Engineer: The target is a SPOR domain-containing protein from Photobacterium, possibly one domain of it: MVESREPQKASYEFAAAPETGFTVQVLGLSQNNGFAPYVAKLPGQQPVWINQKTYREKPWYTLLYGHFKTVEEAQAAIQQLPGDIQSFGPFVRSLAKIHQSPEPKLTKVN

The binder starts as this nanobody: QVQLVESGGGLVQAEGSLRLSCLVSGDIGSDYSMGWYRQAPGKQREFVARIDNEDYTFYADSVRGRFTISKDNSKKTLYLQMGSLQPEDTAVYYCRLNSLGQYWGQGTQVTVSS

Predicted complex (target, then binder):
């Protein structure tokens, strides 16, 4: 094997998932196969992640939109989302708290 | 299964007050937002207020200073104290939960007479 270009898993997750600031939790699903139509409606200038977490021994998935310095910036971003997305009840989450969970598994989807 | 049941709606005169309640049942997890939305006839459902599990609140500009959202964890109840009500506040008010999943209540009618 001449070329050793293995994926840099740790650097990929670090580059894709900032540990400070705020994001917007858009919605959650019990399966990781239903987010595509909602991702397509999100503004393209912000990063988008799916966070896999375990709740009562079952997987749950939440769609996270954006990386913002302040709660106020994140709240303003919610107001710019399409109305059908806003109807899910998006809310601001701290990225530091998301990373403090026992099993953070953030995957960038854009 | 999560269920949300609103109560406290009714008819009130302008400048009056009402308190809406939303009783939450089922397992909602530790990271969530609860809130109120409203829908007037012929309009899209619009955000009113929300409160999260850390008690941070956020209000629509049209209700800021007049409405107060709160929750009582021991009673599993979300509240909306509405003051200085105007006819423009007339709508069906819906309790909203965003947590592991997304849930709506059935709605409660608020009518503000002029």
């Amino acid at each position: 094997m001449v070329e050793s270009r293995e994926p840099q898993k740790a650097s990929y997750e670090f580059a894709a998932a900032p540990e400070t600031g705020f994001t917007v939790q858009v919605l959650g699903l019990s399966q990781n196969n239903g987010f595509a139509p909602y991702v397509a409606k999100l503004p393209g200038q912000q990063p988008v992640w799916i966070n896999q977490k375990t709740y009562r021994e079952k997987p749950w998935y939440t769609l996270l939109y954006g990386h913002f310095k302040t709660v106020e910036e994140a709240q303003a971003a919610i107001q710019q989302l399409p109305g059908d997305i806003q109807s899910f009840g998006p809310f601001v989450r701290s990225l530091a708290k998301i990373h403090q969970s026992p099993e953070p598994k953030l995957t960038k989807v854009n | 299964q999560v269920q949300l049941v609103e109560s406290g709606g009714g008819l009130v005169q302008a400048e009056g007050s009402l308190r809406l309640s939303c009783l939450v049942s089922g397992d909602i997890g530790s990271d969530y937002s609860m809130g109120w939305y409203r829908q007037a006839p012929g309009k899209q459902r619009e955000f009113v207020a929300r409160i999260d599990n850390e008690d941070y609140t956020f209000y629509a500009d049209s209700v800021r200073g007049r409405f107060t959202i709160s929750k009582d964890n021991s009673k599993k109840t979300l509240y909306l104290q509405m003051g200085s009500l105007q006819p423009e506040d007339t709508a069906v008010y819906y309790c909203r939960l965003n947590s592991l999943g997304q849930y709506w209540g059935q709605g409660t009618q608020v009518t503000v007479s002029s």

Where does it sit?

Analyst: With each chain numbered sequentially, CDR1 meets target Lys53, Tyr55, Arg56, Phe91 and Arg93. CDR2 reaches target Gln75 and Lys97, while CDR3 lies against target Trp60 and the stretch from Ser87 to Phe91. All structures and changes in binding here are predicted, not measured.

Engineer: The starting design is our first template. What does Asp27→Glu + Phe58→Val + Asn98→Ile do?

Analyst: It is predicted to be strongly deleterious. In CDR3, Ile98 still rests on target Gly89 and Phe91 but cannot make asparagine's hydrogen bonds to the Val26 and Gly89 backbone. Binder Glu27 keeps the salt bridge to target Arg56, and binder Val58 still touches target Gln75. Contacts elsewhere also go, so no single substitution can be blamed.

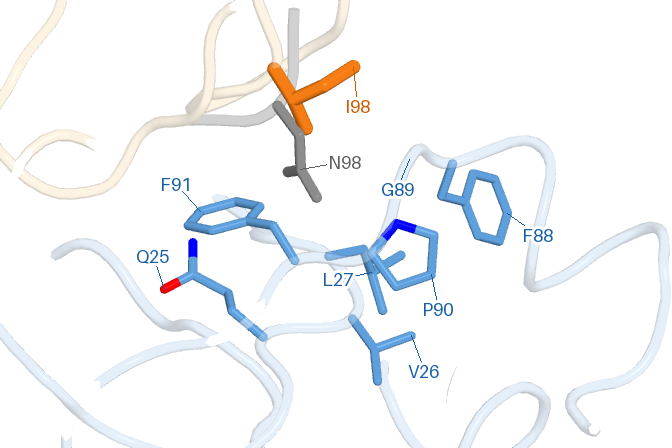
Asn98→Ile near target Val26, Gly89 and Phe91, with the old side chain gray, the new one orange and target residues blue. Dashes in these pictures mark polar contacts in a single prediction; the discussion ignores those that don't recur across predictions.

Engineer: And Arg50→Gln + Arg96→Met?

Analyst: That ranks worse. In CDR2, position 50 trades a hydrogen bond with target Gln75 for one with the Pro90 backbone. In CDR3, methionine gives up arginine's bond to the target Ser87 backbone and its packing against Phe88, a plausible cost of removing a long hydrogen-bond donor.

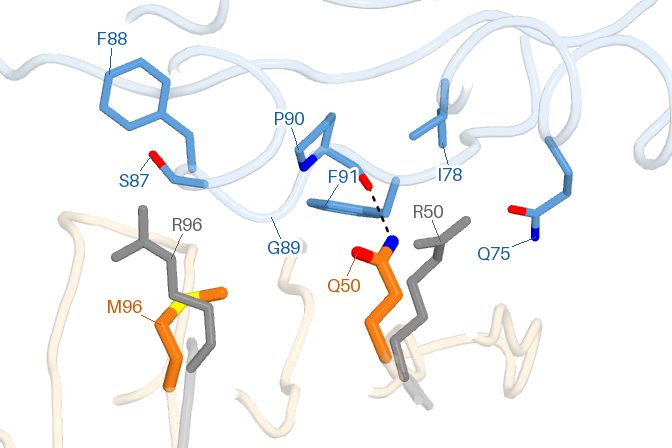
Arg50→Gln + Arg96→Met beside target Gln75, Ser87, Phe88 and Pro90.

Engineer: What about Tyr32→Leu alone?

Analyst: Predicted binding is reduced. Either side chain at this CDR1 position only grazes target Phe91. Binder Tyr37 and Asn98 each lose a bond to the target backbone while CDR2 gains contacts, so the effect may be indirect.

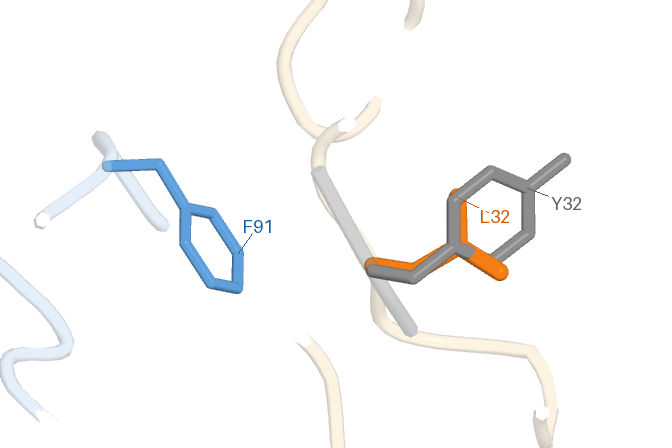
Tyr32→Leu next to target Phe91.

Engineer: How does Tyr32→Trp + Asn98→Tyr fare?

Analyst: The calculation strongly disfavors it and yields no reliable pose. Binder Asn98 lies close against the target backbone, where a tyrosine ring may not fit, though that is only an inference.

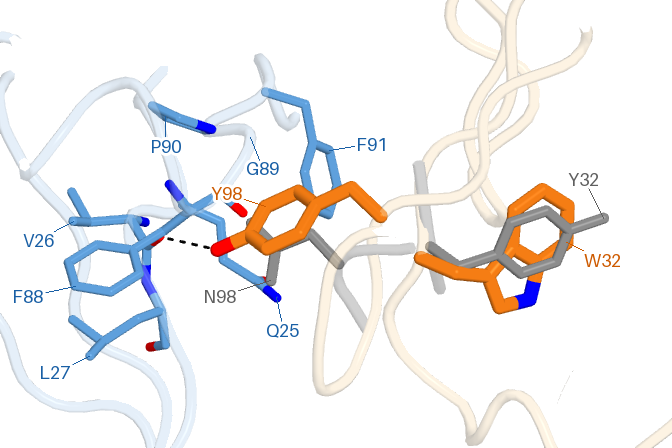
Tyr32→Trp + Asn98→Tyr with target Val26, Gly89 and Phe91.

Engineer: What comes of Leu100→Val + Gln102→Ser in CDR3?

Analyst: It is inferior by the score. Valine preserves the packing against target Tyr55 and Trp60. Serine, apparently too short, loses glutamine's contacts with target Leu27, Gly28 and Phe88. Binder Asp27 also loses interactions with target Tyr55 and Arg56.

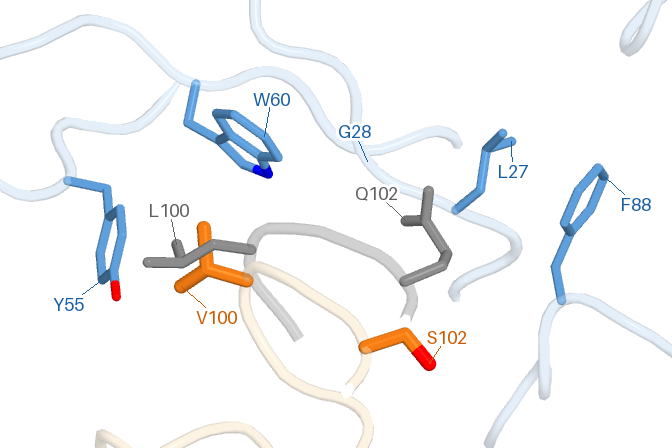
Leu100→Val + Gln102→Ser among target Leu27, Gly28, Tyr55, Trp60 and Phe88.

Engineer: And Asp27→Phe + Asp52→Phe?

Analyst: Predicted binding is greatly reduced, and the binder cannot be placed with confidence. In the template, Asp27 pairs with target Arg56, and Asp52 in CDR2 just brushes target Val92. Two large rings may be hard to accommodate, but without a pose the cause stays open.

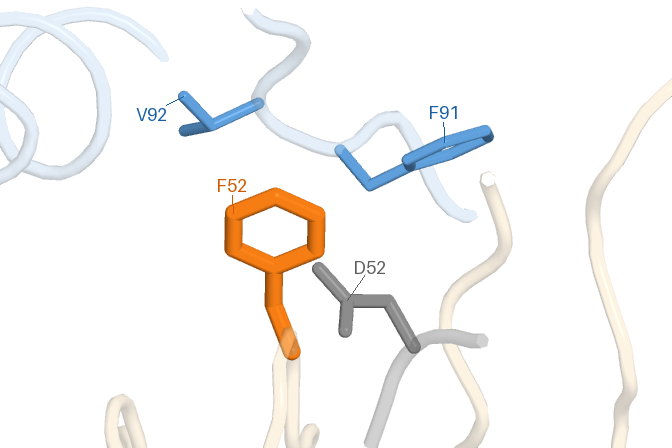
Asp52→Phe beside target Phe91 and Val92.

Engineer: What does Ser99→Gly do?

Analyst: It is predicted to be beneficial and enters the template. This CDR3 serine skims target Gln25, and glycine only skims target Gly28 and Trp60, so contacts do not explain the gain. Glycine's backbone freedom may help the loop settle.

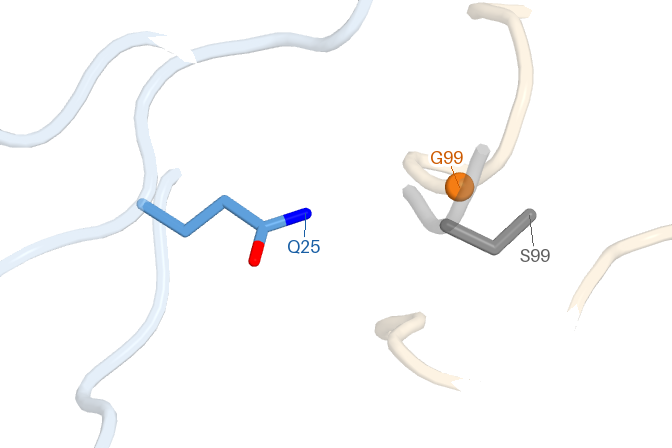
Ser99→Gly near target Gln25.

Engineer: How about Ser33→Met + Arg96→Trp + Gly101→Gln?

Analyst: It ranks far worse, with no dependable pose. In the template, Ser33 rests on target Phe91, Arg96 bonds to the backbone of target Ser87 and Phe88, and Gly101 lies near target Trp60. All three substitutions add bulk, which may crowd the interface.

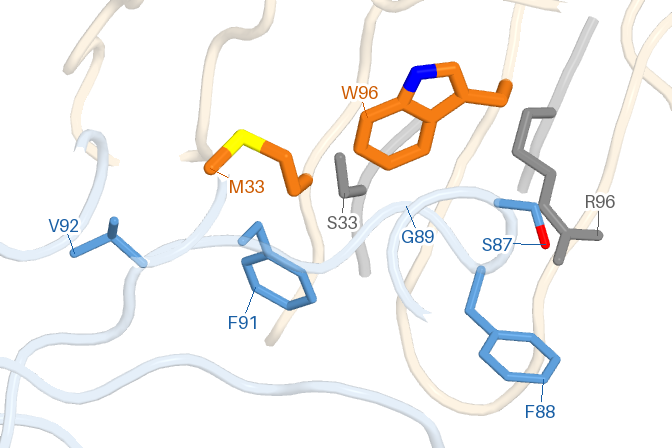
Ser33→Met + Arg96→Trp facing target Ser87, Phe88 and Phe91.

Engineer: And Ser33→Gly + Asp52→Asn + Gln102→Asp?

Analyst: The calculation disfavors it. Binder Asn52 stays against target Phe91, but Gly33 hardly reaches that ring. Binder position 102 exchanges target Leu27 and Gly28 for Phe88. The whole pose shifts, blurring each substitution's share.

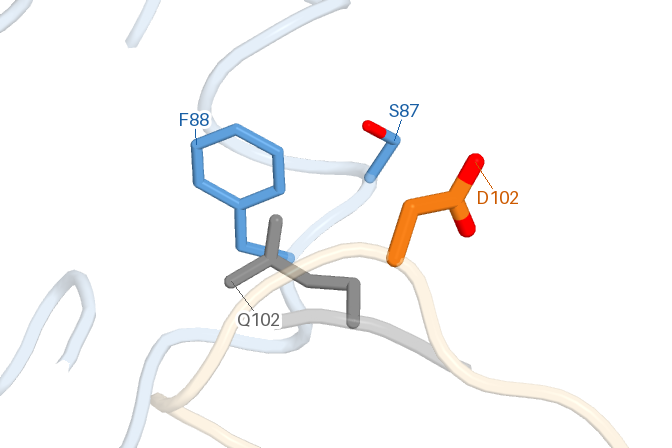
Gln102→Asp near target Ser87 and Phe88, with the old binder overlaid on the new pose.

Engineer: What happens with Asp52→Thr + Phe58→Asp in CDR2?

Analyst: Predicted binding is improved, and both join the template. Binder Thr52 still lies on target Phe91, and Asp58 keeps target Gln75 while letting go of Gln79. Binder Arg50 now meets Phe91 too, and binder Glu54 moves its salt bridge from target Lys97 to Arg93 and bonds to the Ser94 backbone. Threonine may suit an aromatic neighbor better than a carboxylate does, but this round does not separate the two substitutions.

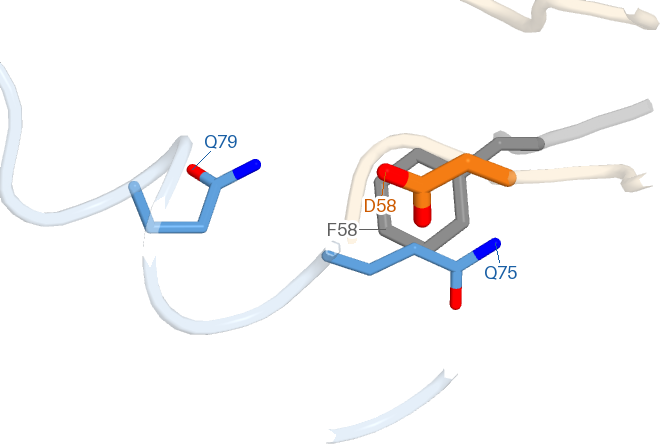
Phe58→Asp beside target Gln75 and Gln79.

Engineer: And Tyr56→Ile + Asn98→Thr + Leu100→Val?

Analyst: It is superior by the score and becomes the template. In CDR2, Ile56 covers the same hydrophobic patch as tyrosine: target Phe22, Val71 and Val92. Binder Asn98 makes only glancing contact by this stage, whereas Thr98 packs against target Phe91. Binder Val100 retains target Tyr55 and Trp60. The added packing may help, though the credit belongs to the set.

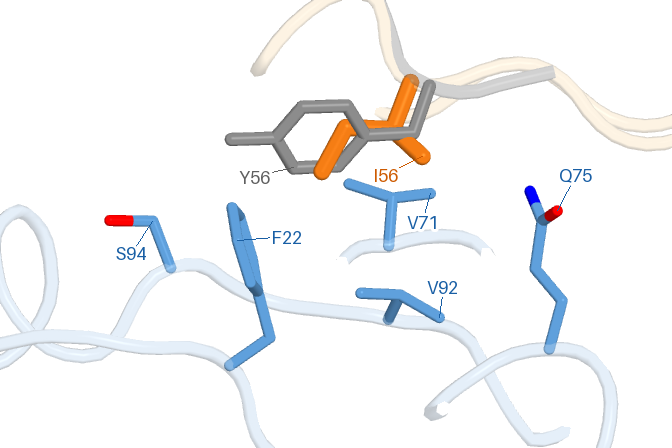
Tyr56→Ile against target Phe22, Val71 and Val92.

Engineer: What about Thr52→Val + Asp58→Ser?

Analyst: That is predicted to be deleterious. Valine still touches target Phe91 but lacks threonine's hydroxyl, and serine largely withdraws from target Gln75. Either loss could outweigh the contacts that CDR1 gains.

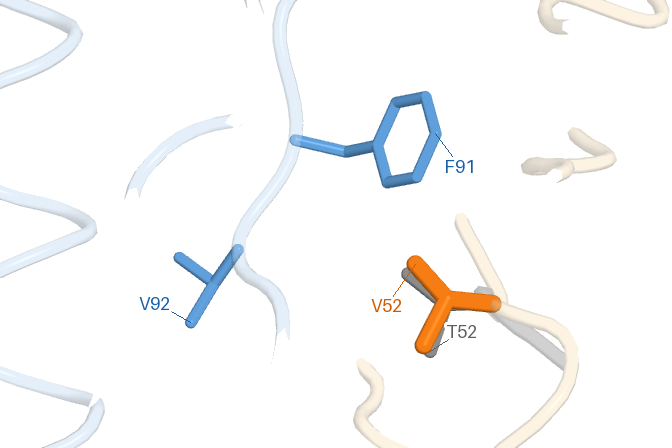
Thr52→Val next to target Phe91 and Val92.

Engineer: How does Ser33→Phe + Asp58→Gly do?

Analyst: It ranks far worse. Binder Phe33 reaches target Gly89 as well as Phe91, but binder Arg50 comes off Phe91, and packing against target Arg93 and Ser94 is reduced. Glycine scarcely touches target Gln75. The new ring may be displacing its neighbors.

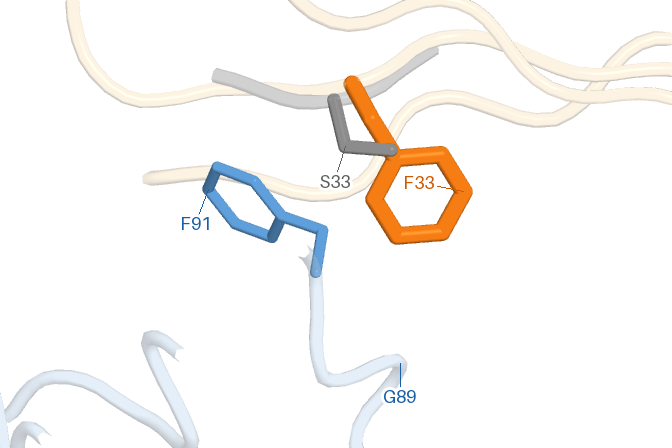
Ser33→Phe with target Gly89 and Phe91.

Engineer: And Asp31→Glu + Thr52→Asp + Gln102→Ser?

Analyst: The calculation strongly disfavors it. In CDR1, Glu31 keeps the salt bridges to target Lys53 and Arg93. Binder Asp52 returns a charge beside target Phe91, and Ser102 loses glutamine's bond to the target Phe88 backbone. Those two look the likelier causes, and binder Glu54 and Ile56 also lose some packing.

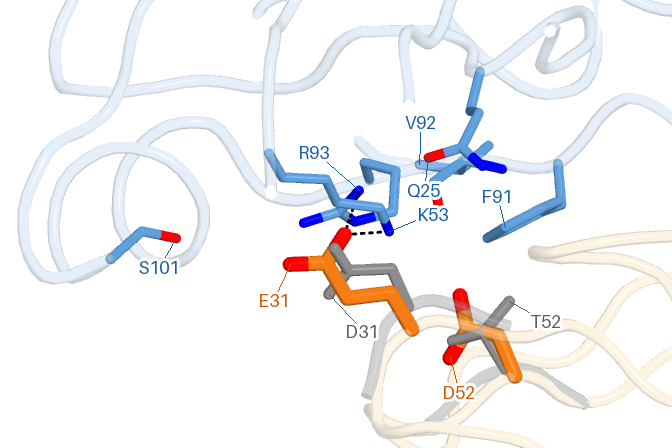
Asp31→Glu + Thr52→Asp near target Lys53, Phe91 and Arg93.

Engineer: What does Tyr32→Phe do?

Analyst: It is predicted to be neutral, so the template stays. Both rings only brush target Phe91. The hydroxyl seems dispensable, while the earlier leucine result suggests that the ring matters, perhaps for loop shape.

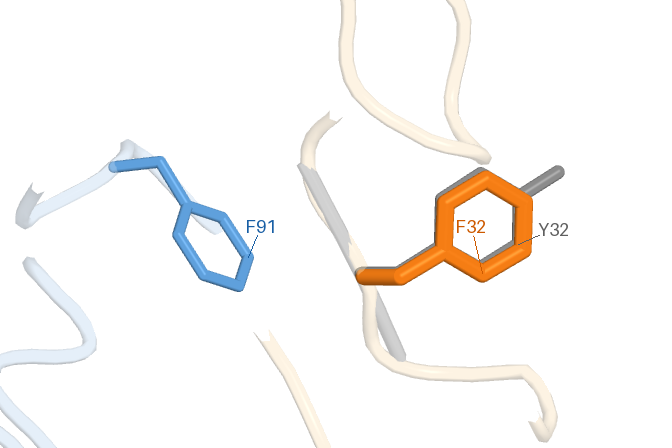
Tyr32→Phe beside target Phe91.

Engineer: And Ser33→Ala?

Analyst: Predicted binding is essentially unchanged, and serine stays. Alanine sits on target Phe91 just as serine does, suggesting that small size matters more here than a hydroxyl.

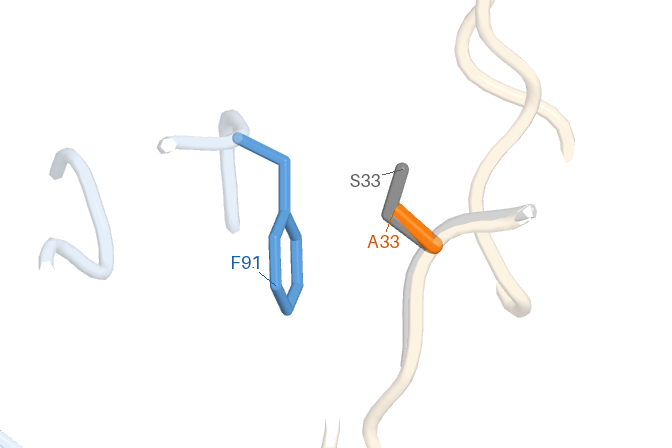
Ser33→Ala against target Phe91.

Engineer: What comes of Asp31→Asn + Ser33→His?

Analyst: It is far inferior by the score. Asparagine replaces the salt bridges to target Lys53 and Arg93 with a hydrogen bond to Arg93. Histidine bonds to the target Gly89 backbone, but binder Thr98 loses target Phe91. Bulk at binder position 33 again accompanies a large drop, though it is never tested alone.

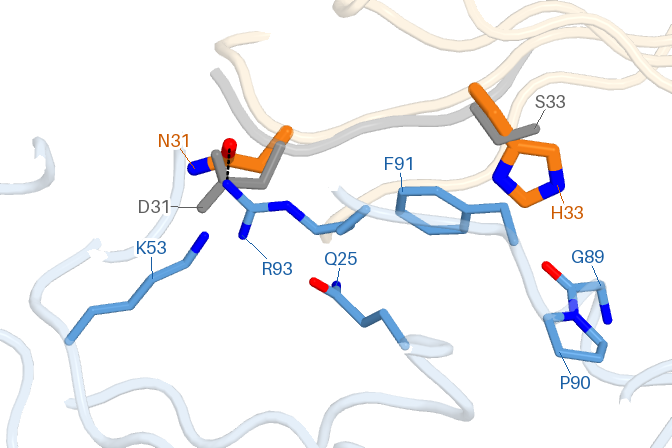
Asp31→Asn + Ser33→His among target Lys53, Gly89, Phe91 and Arg93.

Engineer: How about Asp27→Leu + Asp31→Trp + Thr98→Ile?

Analyst: It ranks about the same, and the template is kept. Both CDR1 positions lose their salt bridges and all steady contact, while binder position 98 moves from target Phe91 to Gly89. Binder Arg50 gains a bond to the target Pro90 backbone. The contacts do not explain this tolerance, which cautions against blaming earlier drops on the lost aspartates or on Ile98 alone.

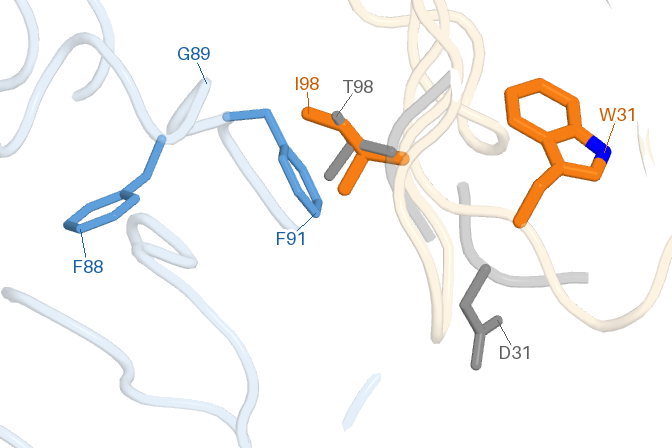
Asp31→Trp + Thr98→Ile near target Phe88, Gly89 and Phe91, with the old binder overlaid on the new pose.

Engineer: Which design is best overall?

Analyst: The template carrying Asp52→Thr + Tyr56→Ile + Phe58→Asp + Asn98→Thr + Ser99→Gly + Leu100→Val. It ranks far better than the start, and its interface is confidently predicted: QVQLVESGGGLVQAEGSLRLSCLVSGDIGSDYSMGWYRQAPGKQREFVARITNEDITDYADSVRGRFTISKDNSKKTLYLQMGSLQPEDTAVYYCRLTGVGQYWGQGTQVTVSS

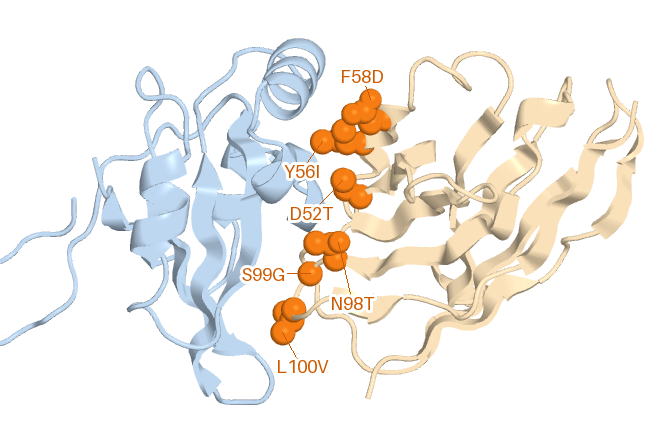
The final complex, with the target pale blue, the binder pale orange and side chains that differ from the start as orange spheres.

Engineer: So what does this target want from a binder?

Analyst: The predictions favor compact side chains around target Phe91: serine or alanine at binder position 33 and threonine at 52 and 98, with binder Arg50 alongside. The favored design also puts Ile56 on target Phe22, Val71 and Val92, Val100 on target Tyr55 and Trp60, and Asp58 by target Gln75. Of the retained substitutions, only glycine at 99 shows a predicted benefit in isolation.

The predictions also favor an aromatic ring at binder position 32, and long polar side chains at 96 and 102 that reach the target backbone, though those two only change in combinations. Binder Asp27 and Asp31 complement the target's basic residues but appear replaceable. The things to avoid are bulk at binder position 33, shortening Gln102 or Asp58, and probably large aromatics at 52, 96 and 98.